# Mutating a minibinder against a DUF1064 domain-containing protein

Target, a DUF1064 domain-containing protein or one domain of it: MIRAMVEYAVKDSETIAKLEKLAEEQAPRRTELKAFLNIEDETWYIIKPVAVRSGVYKKKTRFHRPGEEYLEVETENYVIRAKKETVWIRQLHEFCKEHINKPIAFKKFRPEGKSYKVIIAVELEEETL

Starting binder: VERFDEREFRRVKRRTARELERRGIDARAVLEAFDIFLEYLKEDGYSDEEKRRIFRNFQEAVRRLGHLLKSPEAREYFVEQFFDQ

Folding the sequences together gives this model.
Amino acid sequence: MIRAMVEYAVKDSETIAKLEKLAEEQAPRRTELKAFLNIEDETWYIIKPVAVRSGVYKKKTRFHRPGEEYLEVETENYVIRAKKETVWIRQLHEFCKEHINKPIAFKKFRPEGKSYKVIIAVELEEETL
Amino acid sequence: VERFDEREFRRVKRRTARELERRGIDARAVLEAFDIFLEYLKEDGYSDEEKRRIFRNFQEAVRRLGHLLKSPEAREYFVEQFFDQ
Repeated sequence: MIRAMVEYAVKDSETIAKLEKLAEEQAPRRTELKAFLNIEDETWYIIKPVAVRSGVYKKKTRFHRPGEEYLEVETENYVIRAKKETVWIRQLHEFCKEHINKPIAFKKFRPEGKSYKVIIAVELEEETL
Repeated sequence: VERFDEREFRRVKRRTARELERRGIDARAVLEAFDIFLEYLKEDGYSDEEKRRIFRNFQEAVRRLGHLLKSPEAREYFVEQFFDQ
């Protein structure tokens, strides 16, 4: 049987401190950072995507400015990220979105005569790996 | 009163880079990661307690995972993970 709890705003500093400690203990931990994977041209990669994300850079660095959007693919062991304006990351992001938890292979390259790079990608059978 | 001391930060930065260099990790990569970290830490108005906690977590991660600091992009990504986005 469920009983109604007494509901109140906590004002006690000692109780607040305990709750804050408990929240820190239960917060998702960054126990393992995944390696950032730099993608080289003309190189095949085999990955298993687990999530795709987009975001906005909040800091200025030599690589990006605040407000620029990025796309990212999280794999079992790596993170692949680039500015959203980048053609190959958009293609990879779309492909991985449809292949979550499935092994894939891809290669990044520049088509002849183009100023941008693209990917080719294939789904793999897990037994092939 | 500010409790985060940039002189102590620099000492830890140099010590950590030397420690990791003995393990075969590029000391320049470690030094650059610390520089990026300090820039992030200064920008967002963290309390002294928050600065100490974030710095401790960063230090521990660098010592354990310094092999992830291979490229400039990897260092930026690594540092970002210790701050709210």

All structures here, and all gains, losses and neutral effects, are computational estimates rather than measurements.

## Around the target's Lys59 and Asn38

Q: Trial 1 makes binder mutations Arg28Asp and Tyr40Trp in helix 2. Arg28 has no stable target contact, and Tyr40 rests against target Lys59. Should this be considered a gain-of-binding variant?

A: Yes, it is predicted to gain binding, and both mutations are kept. Trp40 reaches target Thr61 as well as Lys59, and binder Glu76 gains a hydrogen bond to Thr61. The broader ring may help, though Asp28, still out of contact, could also contribute.

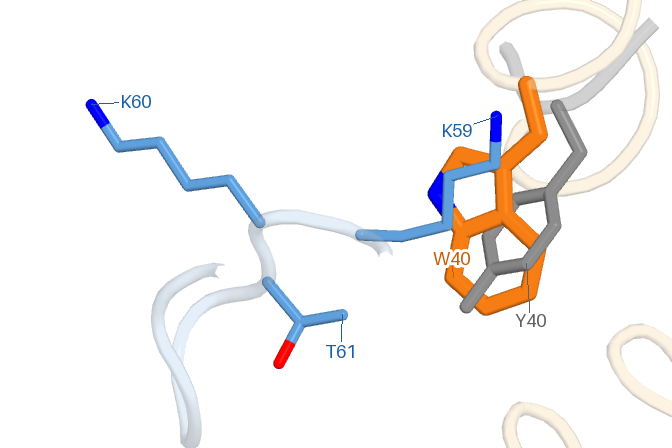
Tyr40Trp beside target Lys59, Lys60 and Thr61, with the old side chain gray, the new one orange and target residues blue. In every panel, a dashed line is a polar contact in that particular model; the text goes by what most predictions agree on, which may be fewer bonds.

Q: In trial 2, could Ser71Thr boost predicted affinity? This binder loop serine hydrogen-bonds to target Asn38.

A: No, predicted binding stays about level, and Ser71 remains. Threonine preserves the bond and adds packing against Asn38, but the shared hydroxyl is probably what counts.

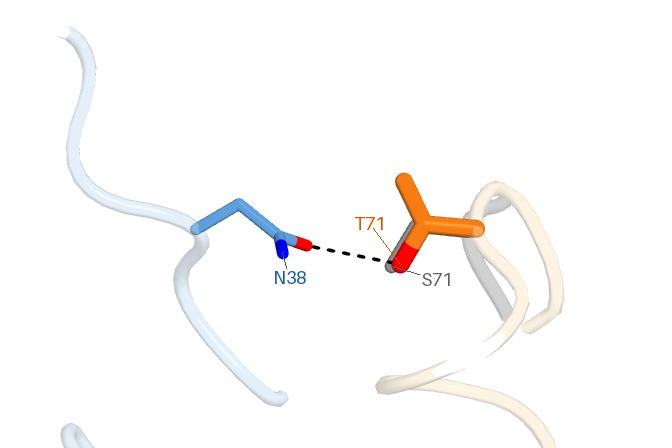
Ser71Thr beside target Asn38.

## Helix 4 and its surroundings

Q: Trial 3 mutates binder Glu80, which forms a salt bridge with target Arg81. True or false: Glu80Arg would cost some binding.

A: True, a large loss is predicted, and the complex cannot be modelled reliably. Reversing the charge probably turns attraction into repulsion.

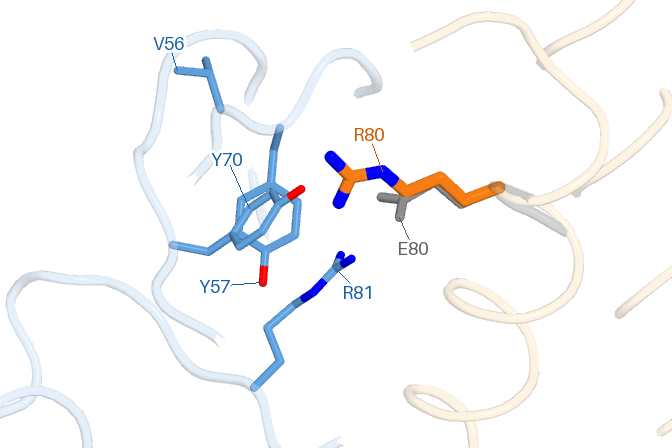
Glu80Arg overlaid on the earlier design's pose, near target Tyr57 and Arg81.

Q: Trial 4 is Ala74Trp, at a binder alanine lying against target Phe36. Does the variant hold on as well as the best design so far?

A: No, it is predicted to hold on far less well, with no dependable placement. The likely problem is too little room for tryptophan.

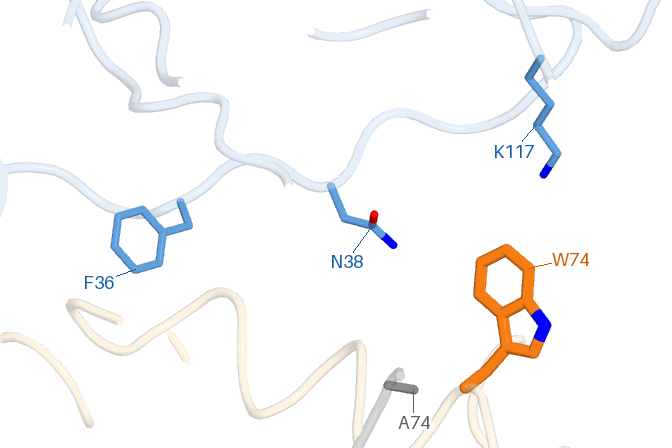
Ala74Trp near target Phe36, Asn38 and Lys117.

Q: Trial 5 pairs Leu65Tyr with Glu80Tyr. Binder Leu65, in helix 3, touches target Leu33, and Glu80 pairs with target Arg81. What is the predicted effect on complex formation?

A: It is predicted to be strongly disfavoured, and the binder's position becomes uncertain. Losing the salt bridge or crowding Leu33 could each be responsible.

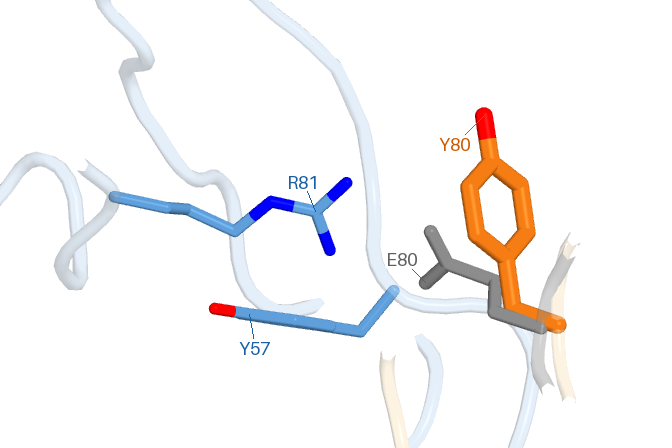
Glu80Tyr overlaid on the earlier design's pose, near target Tyr57 and Arg81.

## The target's Lys59 to Phe63 loop and nearby contacts

Q: Trial 6 combines Glu43Ala and Phe82Ile. Binder Glu43 now only grazes target Lys59, while Phe82 leans on target Leu33. Is this a gain-of-binding variant?

A: No, the predicted effect is about neutral, and neither mutation is kept. Ala43 still grazes Lys59, Ile82 has no lasting contact, and binder Trp40 and Glu76 lose their packing and hydrogen bond, respectively, with target Thr61. These contacts seem dispensable here.

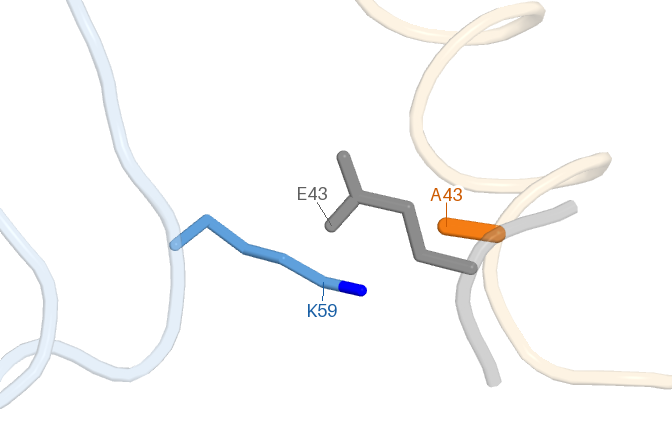
Glu43Ala beside target Lys59.

Q: Trial 7 makes Trp40Tyr, Glu43Lys, Glu73Lys and Phe82Met. On the target, Trp40 touches Lys59 and Thr61, Glu43 brushes Lys59, Glu73 meets Phe36, and Phe82 meets Leu33. Could these mutations boost affinity?

A: No, predicted binding falls sharply, and no credible complex emerges. New lysines may be repelled by this basic surface, but the blame cannot be assigned.

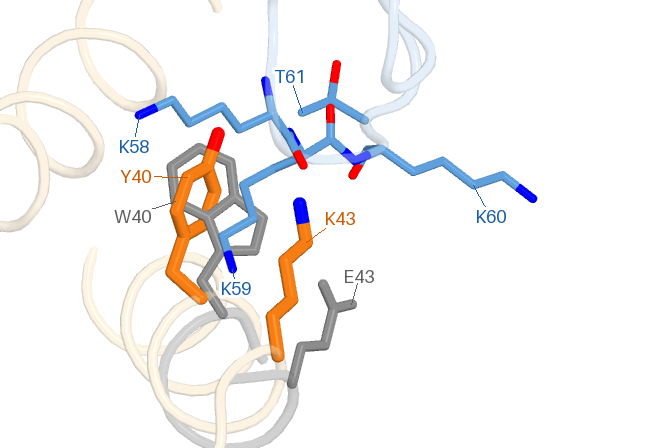
Trp40Tyr and Glu43Lys overlaid on the earlier design's pose, near target Lys58, Lys59, Lys60 and Thr61.

Q: Trial 8 makes Ser71Asn, Glu76Asp, Tyr77Phe and Glu80Arg. On the target, Ser71 bonds to Asn38, Glu76 bonds to Thr61 and touches Phe63, Tyr77 contacts Phe36, Val79 and Arg81, and Glu80 pairs with Arg81. True or false: this would cost binding.

A: True, the predicted loss is large, and the docking is unreliable. Glu80Arg did as much alone, so little is learned about the others.

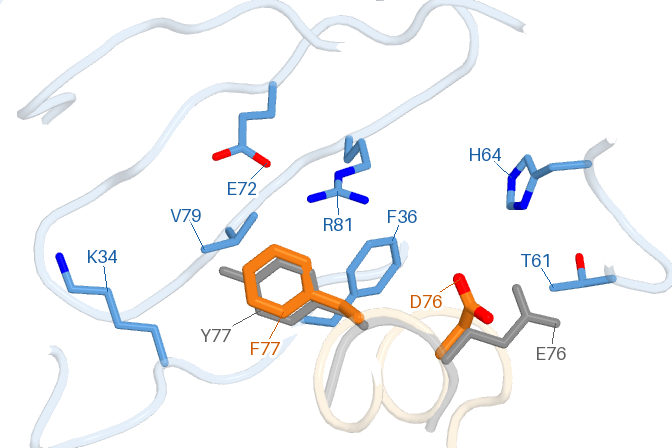
Tyr77Phe and Glu76Asp overlaid on the earlier design's pose, near target Phe36, Thr61, Val79 and Arg81.

Q: Trial 9 joins Asp44Phe with Glu76Ile. Binder Asp44, in helix 2, forms a salt bridge with target Lys59, and Glu76 contacts target Thr61 and Phe63. Does the variant hold on as well as before?

A: No, its predicted grip is much weaker, with no trustworthy binding position. Both mutations remove an acid and its polar interaction, so this trial alone cannot separate them.

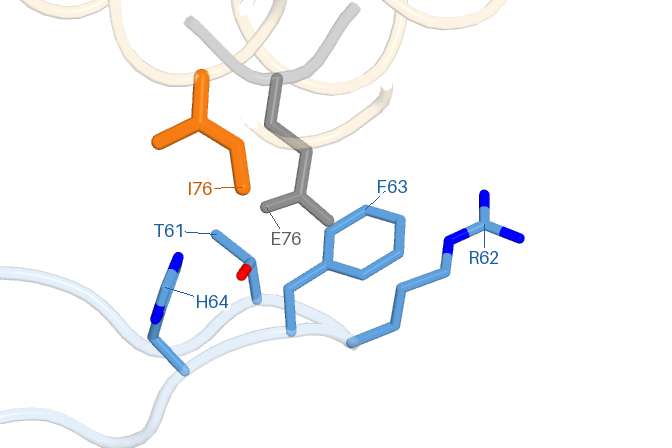
Glu76Ile near target Thr61, Arg62, Phe63 and His64.

Q: Trial 10 tests Glu76Ile alone, replacing the glutamate that hydrogen-bonds to target Thr61 and lies against it and Phe63. What happens to predicted complex formation?

A: It is predicted to be favoured, and Ile76 joins the best design so far. Isoleucine still nestles against Thr61 and Phe63, although the hydrogen bond goes and binder Trp40 loses touch with Thr61. A nonpolar side chain probably suits this methyl and aromatic surface better than a partly buried charge. That implicates Asp44Phe in trial 9.

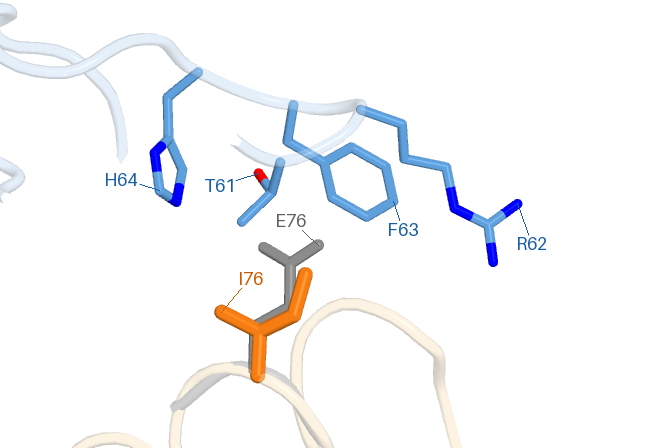
Glu76Ile alone, near target Thr61, Arg62, Phe63 and His64.

## Around the target's Leu33 and Phe36

Q: Trial 11 makes Arg10Glu, Ile54Lys, Leu65Gln and Lys70Asn. Of these binder residues, only Leu65 steadily touches the target, at Leu33. Is this a gain-of-binding variant?

A: Yes, a gain is predicted, and all four are carried forward. Gln65 lies against target Glu32 and Leu33 and hydrogen-bonds to the Leu33 backbone. Its amide plausibly suits that loop, but the other three, though still out of contact, may help through charge or folding.

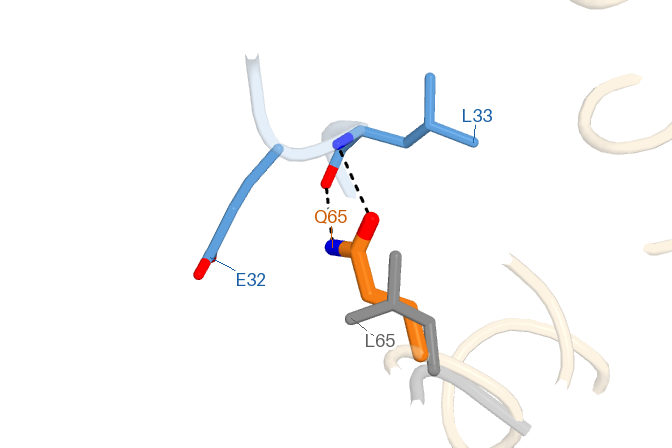
Leu65Gln beside target Glu32 and Leu33.

Q: Trial 12 makes Glu43Ser, Glu60Ser, Pro72Met and Glu73Asp. Binder Glu43 and Glu60 now form salt bridges with target Lys59 and Arg30, respectively. Pro72 touches target Arg62 and Phe63, and Glu73 touches target Phe36 and Phe63. Could affinity rise?

A: No, it is predicted to drop steeply. Both bridges vanish, Met72 keeps only Phe63, and Asp73 only Phe36. Binder Ile76 also loses Phe63, although Trp40 regains target Thr61. The losses may add up, and removing proline may unsettle the start of helix 4.

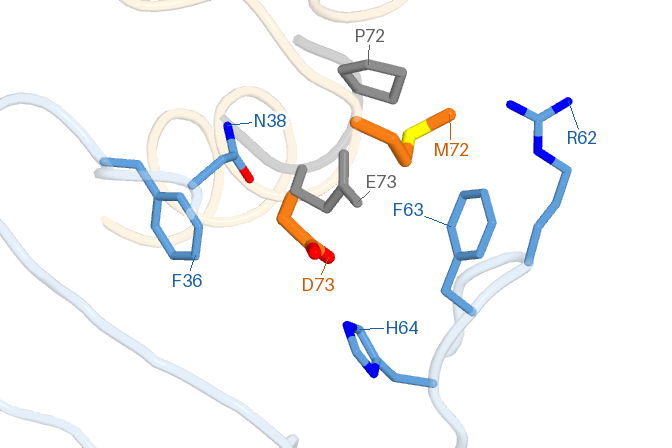
Glu73Asp and Pro72Met near target Phe36, Arg62 and Phe63.

Q: Trial 13 makes Glu43Gln, Leu68Phe, Glu73Lys and Tyr77Lys. On the target, Glu43 pairs with Lys59, Leu68 touches Leu33 and Ala35, Glu73 touches Phe36 and Phe63, and Tyr77 touches Phe36, Val79 and Arg81. True or false: binding would suffer.

A: True, predicted binding suffers greatly, and no convincing arrangement is found. Lys77 trades aromatic packing for positive charge near Arg81, one plausible cause among several.

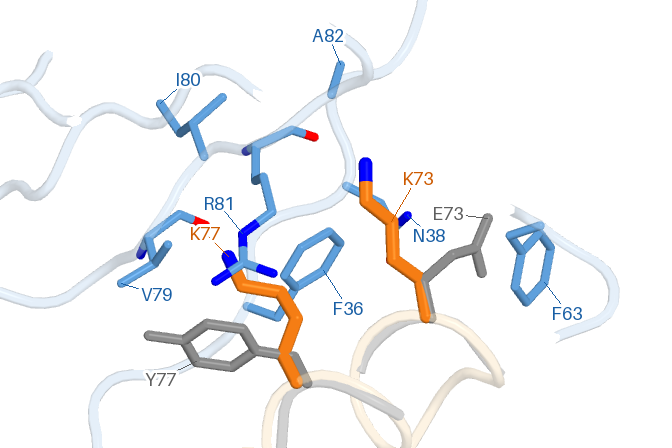
Tyr77Lys and Glu73Lys overlaid on the earlier design's pose, near target Phe36, Phe63, Val79 and Arg81.

## Contacts from helices 2 and 3

Q: Trial 14 applies Trp40Tyr alone, where the binder's tryptophan rests on target Lys59. Does the variant hold on as well as before?

A: No, it is predicted to hold on less well. Tyrosine still touches Lys59, but its smaller ring probably covers the lysine less effectively. This supports a role for Trp40 in trial 1.

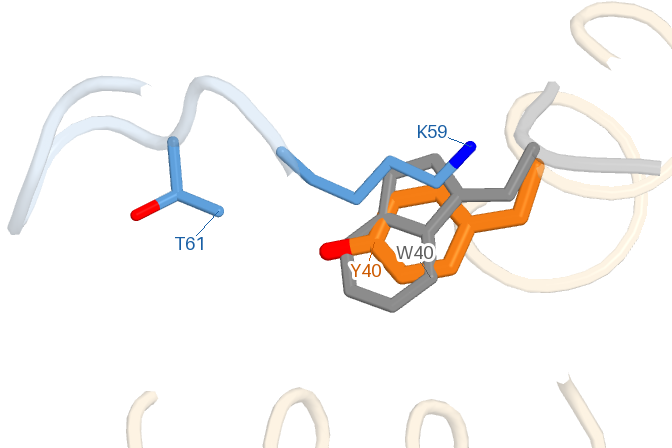
Trp40Tyr beside target Lys59 and Thr61.

Q: Trial 15 makes Glu43Gln, Gln65His, Leu68Asn and Glu80Val. On the target, Glu43 and Glu80 pair with Lys59 and Arg81, Gln65 contacts Glu32 and Leu33, and Leu68 covers Leu33 and Ala35. How is complex formation predicted to respond?

A: It is predicted to be heavily disfavoured, leaving the binding mode unresolved. Removing acids and putting polar asparagine on a hydrophobic patch could both contribute.

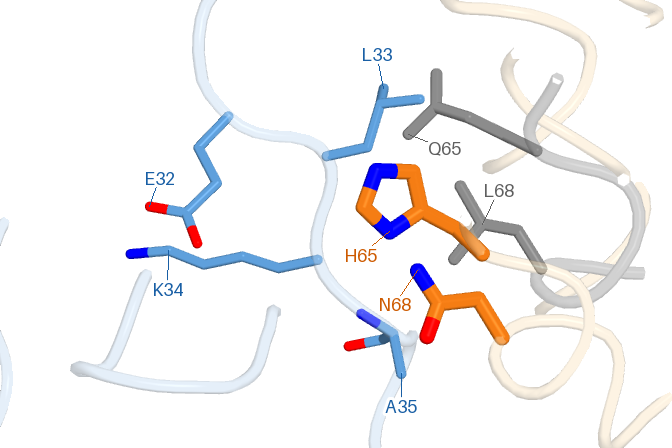
Gln65His and Leu68Asn near target Glu32, Leu33, Lys34 and Ala35.

Q: Trial 16 is Glu60Asp, shortening the binder acid that forms a salt bridge with target Arg30. Is this a gain-of-binding variant?

A: No, predicted binding is about unchanged, and Glu60 stays. Aspartate makes no steady contact, suggesting that this bridge adds little.

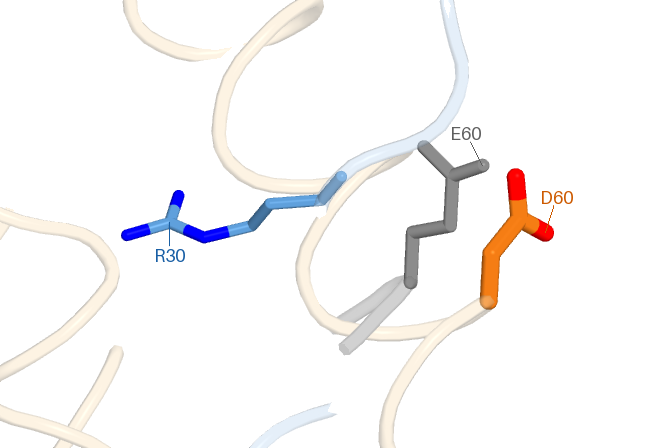
Glu60Asp near target Arg30.

## What this target wants from a binder

The best design overall comes from trial 11. It carries Arg10Glu, Arg28Asp, Tyr40Trp, Ile54Lys, Leu65Gln, Lys70Asn and Glu76Ile, and is predicted to bind far better than the start, with a confidently modelled interface.

Final binder: VERFDEREFERVKRRTARELERRGIDADAVLEAFDIFLEWLKEDGYSDEEKRRKFRNFQEAVRRQGHLLNSPEARIYFVEQFFDQ

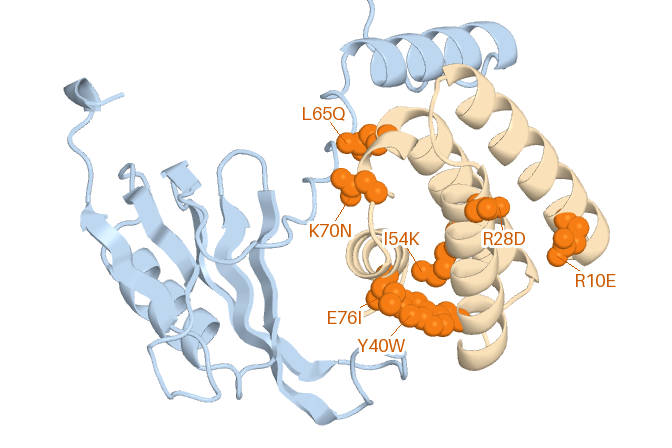
The final complex, with the target pale blue, the binder pale orange and side chains that differ from the start as orange spheres.

The predictions favor acids facing the target's basic residues, most clearly binder Glu80 opposite Arg81 and probably Asp44 opposite Lys59. The bridges from binder Glu43 and Glu60 look less important.

For packing, they favor tryptophan at binder position 40 against target Lys59, and isoleucine at 76 against target Thr61 and Phe63. Position 74 seems to need a small side chain, while 71 accepts serine or threonine. Binder Gln65, Leu68, Pro72, Glu73 and Tyr77 cover the target around Leu33, Phe36 and Phe63, although none was tested alone.

The predictions argue against reversing the charge at binder position 80, adding tryptophan's bulk at 74, replacing Asp44 with phenylalanine, or disturbing many established contacts at once.